# Shaping a minibinder against an ester cyclase

A tryptophan sits beside a methionine in a loop of our target, an ester cyclase from Alphaproteobacteria, offering a broad nonpolar surface to a binder. We start with a 71-residue minibinder that meets this region through its first and third helices and neighbouring loops, including a phenylalanine-rich tail.

Target sequence: MSAEAAKAVVRRFYTELFRDLALAEECISPDYVDHNNADAGHGPNVLRSHVAALLHTFPDFTIETEDILAEGDRVVTRVSGRGTHAGTWMQIEPTGSVIHVKGINIDRVSNWRIVEHWGEADTVGMLIQMGVAPFSGRAIGEPPTPW

Starting binder: MRSSLFSLFRLTPESKRVWLSFLKKAGFTEEYEEFARLVEEDDDDEDLYRAFLRFLRKFRKRFGGFFFPPQ

Folding the sequences together gives this model.
């Protein structure tokens, strides 16, 4: 499968992910593994569980693909995510804040489906924007802001 | 090594309490106990920064990738 074909699979996946999960799952192998989820099994159910949790916390969550690159069967996407904190997350009551998180994903494509996923996201930035980090990005006493 | 990232952020009594509350509420019991002990025993913020980095390694292994919040 060409690098351009692999990019098309991954681009379609991220485009459909929050519009129609059933269609997005068409891009996912039954053998799919997310290497960044220590408790996950395999296959589309891993994705379904994570999207459900994300949309519970951020019902309007969206991803924008800023860059998409491929070499061989691996696709690299630079992404920006946005959502409004409107659901309880790890016992943190909704703040109403708009959260912006950036990340980089690597997805391996085989037989027109994503088979493996690696990713890194700005976890510190997320914790700061959720108001739970042990640091402030601002001096004490300044008004709260989204990061 | 320089710790320039941590020079941009301040640990205060209030932010330490917020973090401890989060760790306890979210069920990170080992991390809670470690951080609480360090706050009580240690005036050196470096050990607290290191404890936070250990938490981040565990947290990112379980919740990285797709901007998924922990369940």
């Amino acid at each position: 499968m060409s690098a351009e074909a692999a990019k098309a699979v991954v681009r379609r996946f991220y485009t459909e992910l929050f519009r129609d999960l059933a269609l997005a799952e068409e891009c996912i192998s039954p053998d799919y593994v997310d290497h960044n989820n220590a408790d996950a099994g395999h296959g589309p159910n891993v994705l379904r569980s994570h999207v459900a949790a994300l949309l519970h916390t951020f019902p309007d969550f969206t991803i924008e693909t800023e860059d998409i690159l491929a070499e061989g069967d691996r696709v690299v996407t630079r992404v920006s995510g946005r959502g409004t904190h409107a659901g309880t997350w790890m016992q943190i009551e909704p703040t109403g804040s708009v959260i912006h998180v950036k990340g980089i994903n690597i997805d391996r494509v085989s037989n027109w489906r994503i088979v493996e996923h690696w990713g890194e996201a700005d976890t510190v930035g997320m914790l700061i924007q959720m108001g739970v980090a042990p640091f402030s990005g601002r001096a004490i006493g300044e008004p709260p802001t989204p990061w | 090594m320089r710790s320039s990232l941590f020079s941009l952020f301040r640990l205060t009594p209030e932010s330490k309490r917020v973090w401890l509350s989060f760790l306890k509420k979210a069920g990170f019991t080992e991390e809670y106990e470690e951080f609480a002990r360090l706050v009580e025993e240690d005036d050196d913020d470096e050990d607290l920064y290191r404890a936070f980095l250990r938490f981040l390694r565990k947290f990112r292994k379980r919740f990285g990738g797709f901007f998924f919040p922990p369940q």

Every structure and binding outcome here is computed rather than measured. Each variant is built on, and compared with, the current lead, the best design so far. Substitutions always refer to the binder, and target residues are labelled as such.

## 1. W19→I/F63→H/F66→H

Q: How is W19→I/F63→H/F66→H expected to bind relative to the starting design?

A: Binding is likely much impaired, and no reliable pose emerges. In the binder's first helix, W19 had covered target L127, V132, A133 and P134, while tail residue F66 lay against target F13, Y14, L47 and H117. Binder F63 had no stable partner. Shrinking one hydrophobic anchor and making another polar plausibly explains the loss.

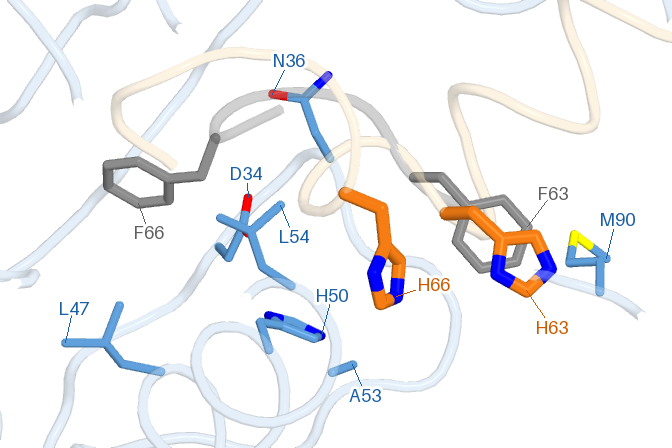
F66→H and F63→H overlaid on the earlier pose near target L47, H50 and M90, with old side chains gray, new ones orange and target residues blue. Throughout, dashed lines are the polar contacts of just the one model drawn; the description keeps to bonds found in a majority of the models.

## 2. F22→W/F59→H/F67→H

Q: Is F22→W/F59→H/F67→H favourable or unfavourable for binding?

A: Unfavourable, by prediction, with the binder's placement uncertain. Its F22 and F59 had both met the target's loop tryptophan, W89, and its F67 reached target F61, V79 and V101. Histidine may be too polar for these surfaces and tryptophan too bulky, though their effects cannot be separated.

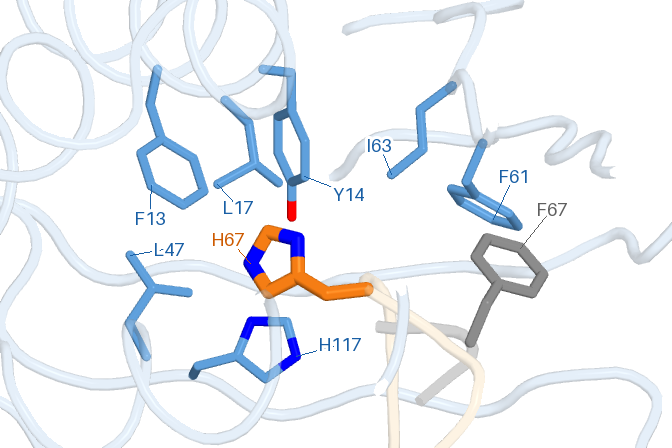
F67→H overlaid on the earlier pose, near target F13, Y14 and F61.

## 3. S15→L/V18→L/R60→Q

Q: What happens to affinity when S15→L/V18→L/R60→Q is introduced?

A: Predicted affinity falls. Leucine at 15 still touches target P134 but lacks serine's hydroxyl for bonding to its backbone. Leucine at 18 loses target V132, and glutamine trades a salt bridge with target E120 for a hydrogen bond to target T123. A new backbone hydrogen bond from binder F67 to target H50 apparently cannot compensate.

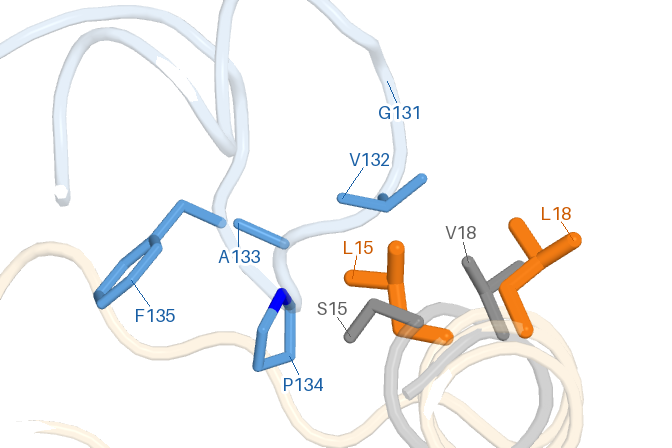
S15→L and V18→L beside target V132 and P134.

## 4. F9→L/F67→R/P69→M

Q: How should F9→L/F67→R/P69→M compare with the current lead?

A: Binding is expected to be comparable, so the starting design stays. Leucine keeps target F135 but loses target I128 and W147. Arginine leaves a hydrophobic patch to hydrogen-bond with target Y32 and H117, while methionine retains target L54 and F58 and bonds through its backbone to target H50. Gains and losses may cancel.

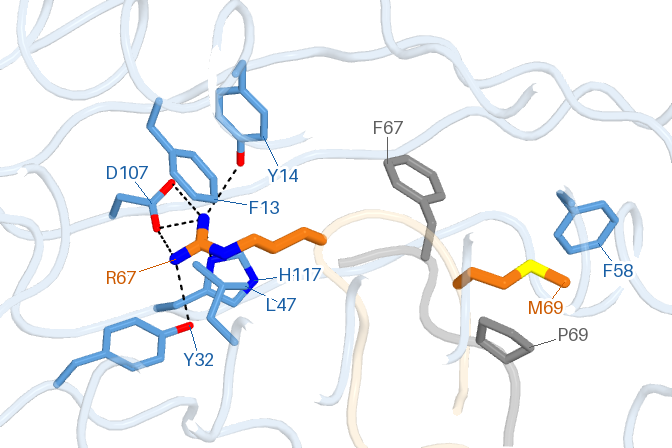
F67→R and P69→M near target Y32, F58 and H117, with the old binder overlaid on the new pose.

## 5. V18→I/F63→Y/F67→L

Q: Does V18→I/F63→Y/F67→L favour or disfavour binding?

A: The prediction is favourable, and this variant becomes the current lead. Isoleucine, β-branched like valine, stays on target V132. Tyrosine grazes target N36 and M90, and leucine rests on target V101 and A121, part of phenylalanine's former patch. Binder Y49 loses target F135. These contacts do not readily explain the gain.

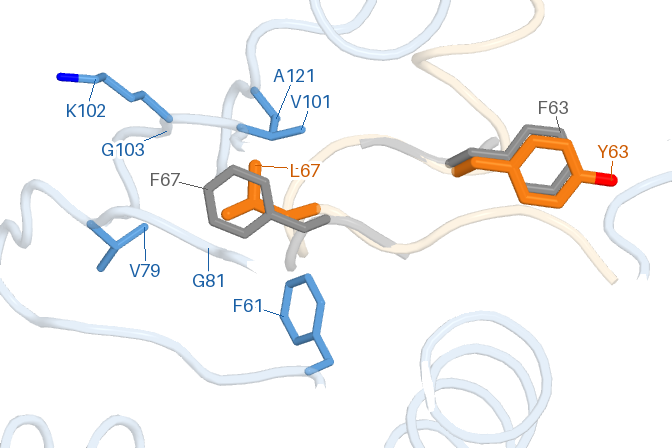
F67→L and F63→Y, shown with target F61, V101 and A121.

## 6. I18→M/F22→Y/Q71→N

Q: How does affinity respond to I18→M/F22→Y/Q71→N?

A: Modelled affinity falls sharply, leaving no dependable pose. Binder F22 had nestled among target W89, M90, I92 and V132, where tyrosine's hydroxyl may be costly to bury. Flexible methionine could also fit target V132 less well, and the terminal substitution shortens a side chain that touched target A53.

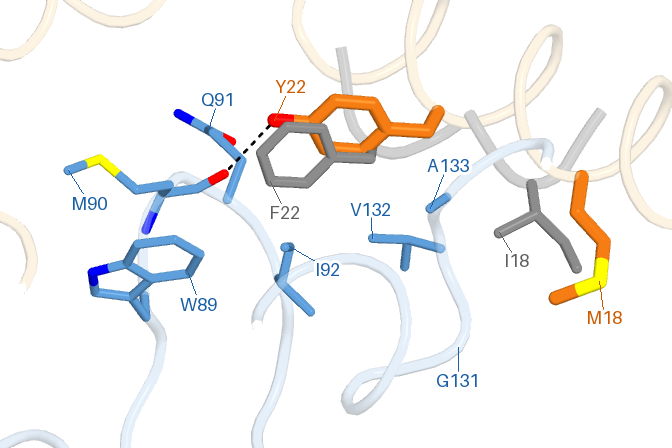
F22→Y and I18→M near target W89, M90, I92 and V132.

## 7. L11→I/A26→Q/K61→I

Q: What binding outcome do you expect from L11→I/A26→Q/K61→I?

A: Binding is predicted to be severely impaired, with no trustworthy placement. Binder A26 had sat against target M90, where a longer, polar glutamine may not fit. That is only one candidate, since binder L11 touched target P134 and binder K61 brushed target N36 and N37, polar neighbours for an isoleucine.

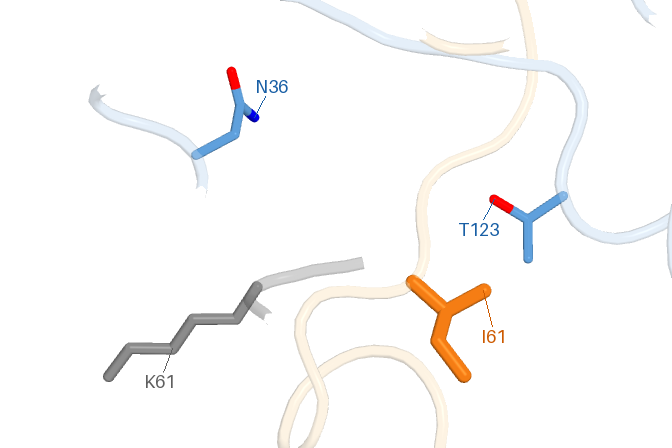
K61→I overlaid on the earlier pose, near target N36 and T123.

## 8. L56→F/P69→S/P70→A

Q: Is L56→F/P69→S/P70→A favourable or unfavourable?

A: Unfavourable in the model, and the pose moves. Phenylalanine keeps leucine's partners, target T123 and V124. Serine, however, gives up target L54, F58 and W89, and alanine leaves target M90 to skim target H50. Despite new contacts elsewhere, replacing both prolines may cost the tail nonpolar packing and rigidity.

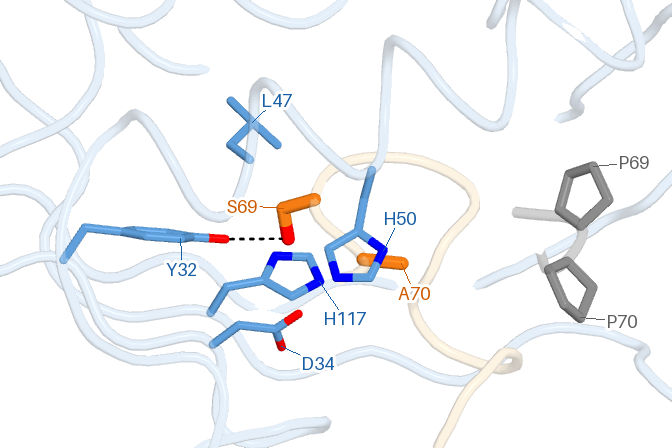
P69→S and P70→A near target L47 and H50, with the old binder overlaid on the new pose.

## 9. S15→A/L56→A/G64→N

Q: What does S15→A/L56→A/G64→N do to affinity?

A: Computed affinity falls, and the binder repositions. Alanine at 15 loses the hydrogen bond to target P134, and alanine at 56 scarcely reaches target V124. Asparagine bonds to the backbone of target G119 and touches target E120, which seems too little to repay those losses.

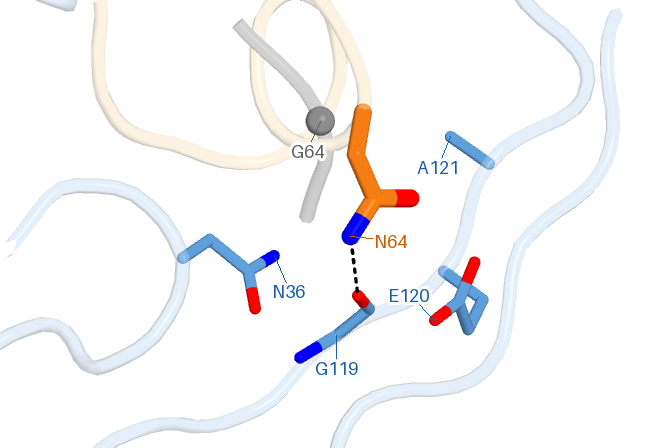
G64→N beside target G119, E120 and A121.

## 10. A26→F/F59→L/L67→Q

Q: How is A26→F/F59→L/L67→Q expected to fare against the current lead?

A: Predicted binding is greatly impaired, and no convincing complex forms. Binder F59 had spanned target M90, T123 and M126, which leucine may be too small to do. Phenylalanine at 26 could crowd target M90, while glutamine brings an amide to the nonpolar target pair V101 and A121.

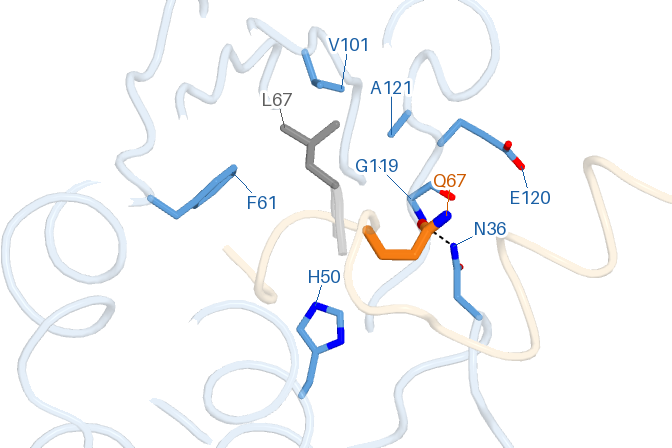
L67→Q near target F61, V101 and A121.

## 11. W19→F/R60→K/F68→S

Q: Would you call W19→F/R60→K/F68→S favourable or unfavourable?

A: Favourable, as modelled, and all three substitutions carry forward. The smaller ring at 19 retains only target P134. Lysine forms a salt bridge with target E120, which arginine lacked in the preceding lead. Serine leaves target H50 and L54, while binder Y49 and F59 gain target F135 and L127, respectively. The charge pairing may help, but is not tested alone.

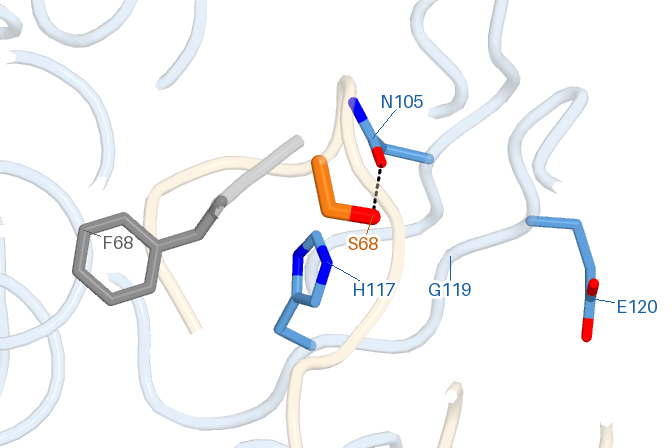
F68→S near target N105 and E120, with the old binder overlaid on the new pose.

## 12. Y63→F/L67→F/S68→F

Q: What happens to affinity with Y63→F/L67→F/S68→F?

A: Predicted affinity holds about steady, and the current lead stays. Position 63 loses target M90, while binder F67 meets target I63 and V79, and binder F68 meets target V101 and M126. Extra aromatic packing in the tail seems to bring no net benefit in this combination.

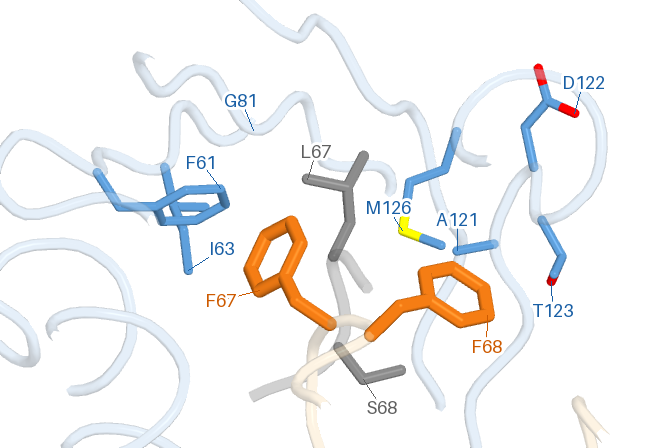
L67→F and S68→F near target I63, A121 and M126.

## 13. L11→P/I18→V/P69→L

Q: What is the expected binding outcome of L11→P/I18→V/P69→L?

A: Likely improved, making this the current lead. In a shifted pose, leucine at 69 reaches target L54, whereas the proline had no lasting contact in the preceding lead. Valine keeps target V132, and proline at 11 only grazes target P134, which binder F9 now covers. The new nonpolar contacts may outweigh losses such as the backbone bond between binder R10 and target S136.

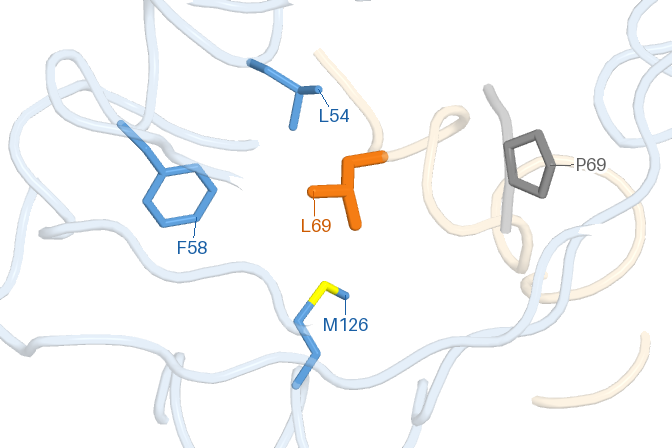
P69→L near target L54, F58 and M126, with the old binder overlaid on the new pose.

## 14. V18→E/F52→G/L56→M

Q: Is V18→E/F52→G/L56→M favourable or unfavourable for binding?

A: Strongly unfavourable, by prediction. Charged glutamate abandons target V132, and glycine removes the ring that covered target P134 and F135. Methionine stretches toward target L127 and P134, but the binder shifts and its S15 loses the hydrogen bond. Stripping this hydrophobic patch probably matters, and glycine may also weaken the third helix.

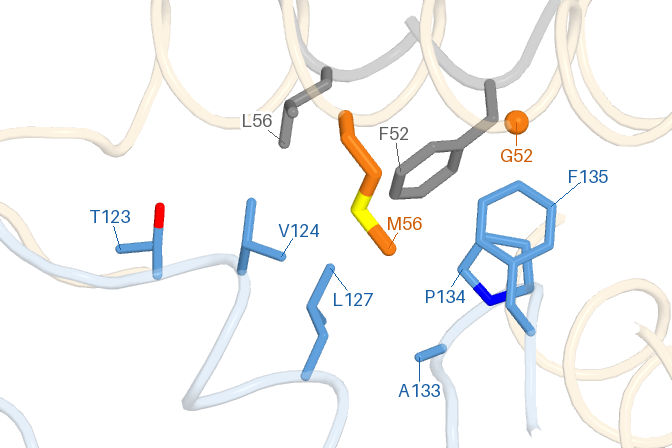
L56→M and F52→G near target V124, L127, P134 and F135.

## 15. M1→Q/R10→W/L67→M

Q: Where does affinity go with M1→Q/R10→W/L67→M?

A: Computed affinity drops steeply. Position 1 has no stable partner either way, and tryptophan merely brushes target F135 and S136. Position 67 loses its backbone hydrogen bond to target H50, perhaps because the tail rearranges. These modest changes do not explain so large a drop.

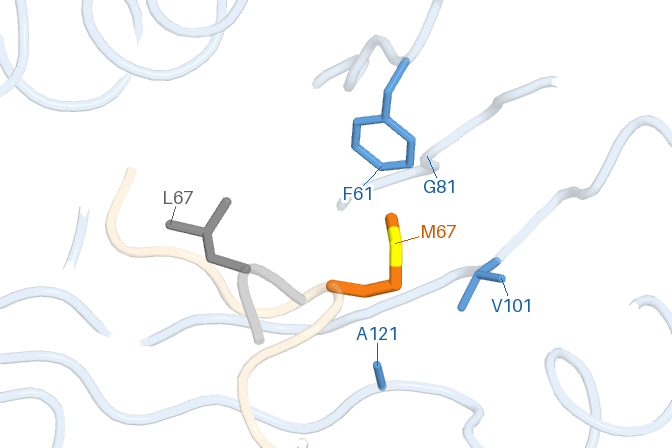
L67→M near target F61, V101 and A121, with the old binder overlaid on the new pose.

## 16. R10→N/F28→W/F52→Y

Q: How should R10→N/F28→W/F52→Y bind relative to the current lead?

A: Binding is expected to be far weaker. Asparagine gains a backbone-to-backbone bond with target P134, tyrosine covers target A133, P134 and F135, and position 28 still just skims target M90. Yet the pose changes, breaking binder S15's hydrogen bond and separating binder F59 from target M126. The local gains may come at the expense of overall fit.

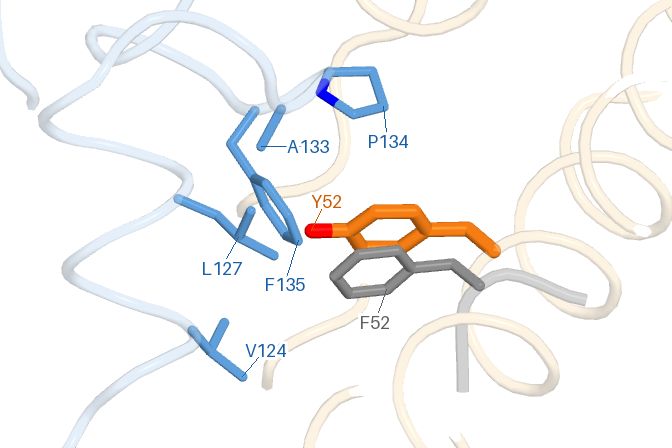
F52→Y beside target A133, P134 and F135.

## 17. R10→W/F19→M/F66→Q

Q: Does R10→W/F19→M/F66→Q favour or disfavour binding?

A: The prediction is highly unfavourable, with no credible pose. Binder F19 had rested on target P134 and binder F66 on target V101 and A121, whereas binder R10 hardly reached target F135. Losing both rings is a plausible cause, although tryptophan at 10 also appeared in variant 15 and may contribute.

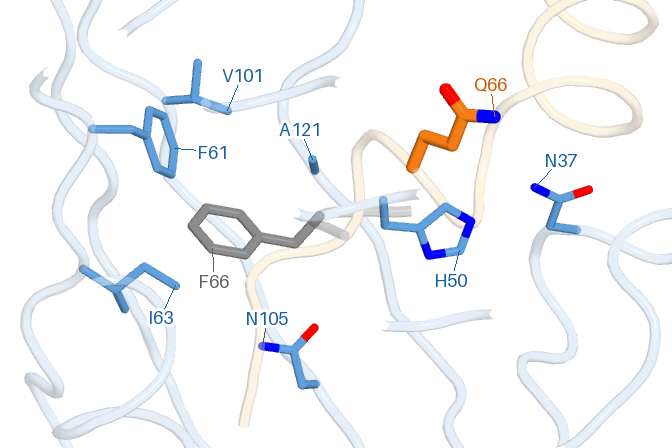
F66→Q overlaid on the earlier pose, near target F61, V101 and A121.

## What this target wants from a binder

Variant 13 is the best design overall, predicted to bind far better than the start. It carries L11→P/W19→F/R60→K/F63→Y/F67→L/F68→S/P69→L, with position 18 back at valine.

Final binder: MRSSLFSLFRPTPESKRVFLSFLKKAGFTEEYEEFARLVEEDDDDEDLYRAFLRFLRKFKKRYGGFLSLPQ

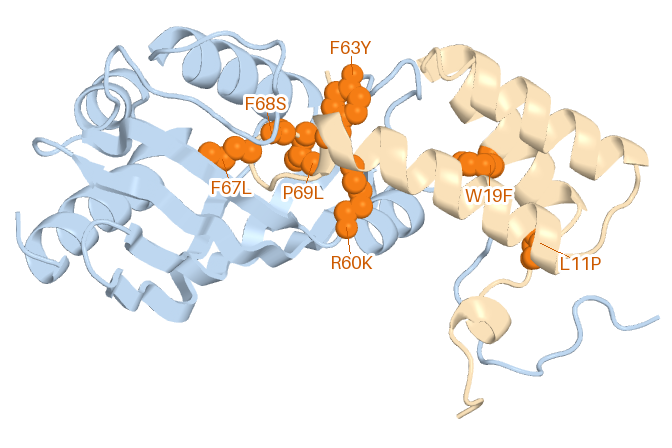
The final complex, with the target pale blue, the binder pale orange and side chains that differ from the start as orange spheres.

The predictions favour a largely hydrophobic interface, though grouped substitutions make each preference an inference. Binder F22 and F59 cover target W89 and M90, with a small A26 alongside on the binder. Binder F9, F19 and F52 gather around target P134. Valine or isoleucine suits binder position 18 against target V132, and leucine suits position 56 against target T123 and V124.

The favoured polar partners are serine at binder position 15, bonding to the backbone of target P134, and a positive side chain at 60, here lysine, paired with target E120. In the tail, the models favour binder F66 against target V101 and A121, and binder L69 against target L54. Binder positions 67 and 68 accept more variety, depending on the accompanying substitutions.

The predictions argue against polar replacements for the binder's anchoring rings, even tyrosine at 22 or 52, and against extra bulk at 26, a negative charge at 18 or losing the hydroxyl at 15. They also suggest judging each new contact by what the rest of the interface gives up.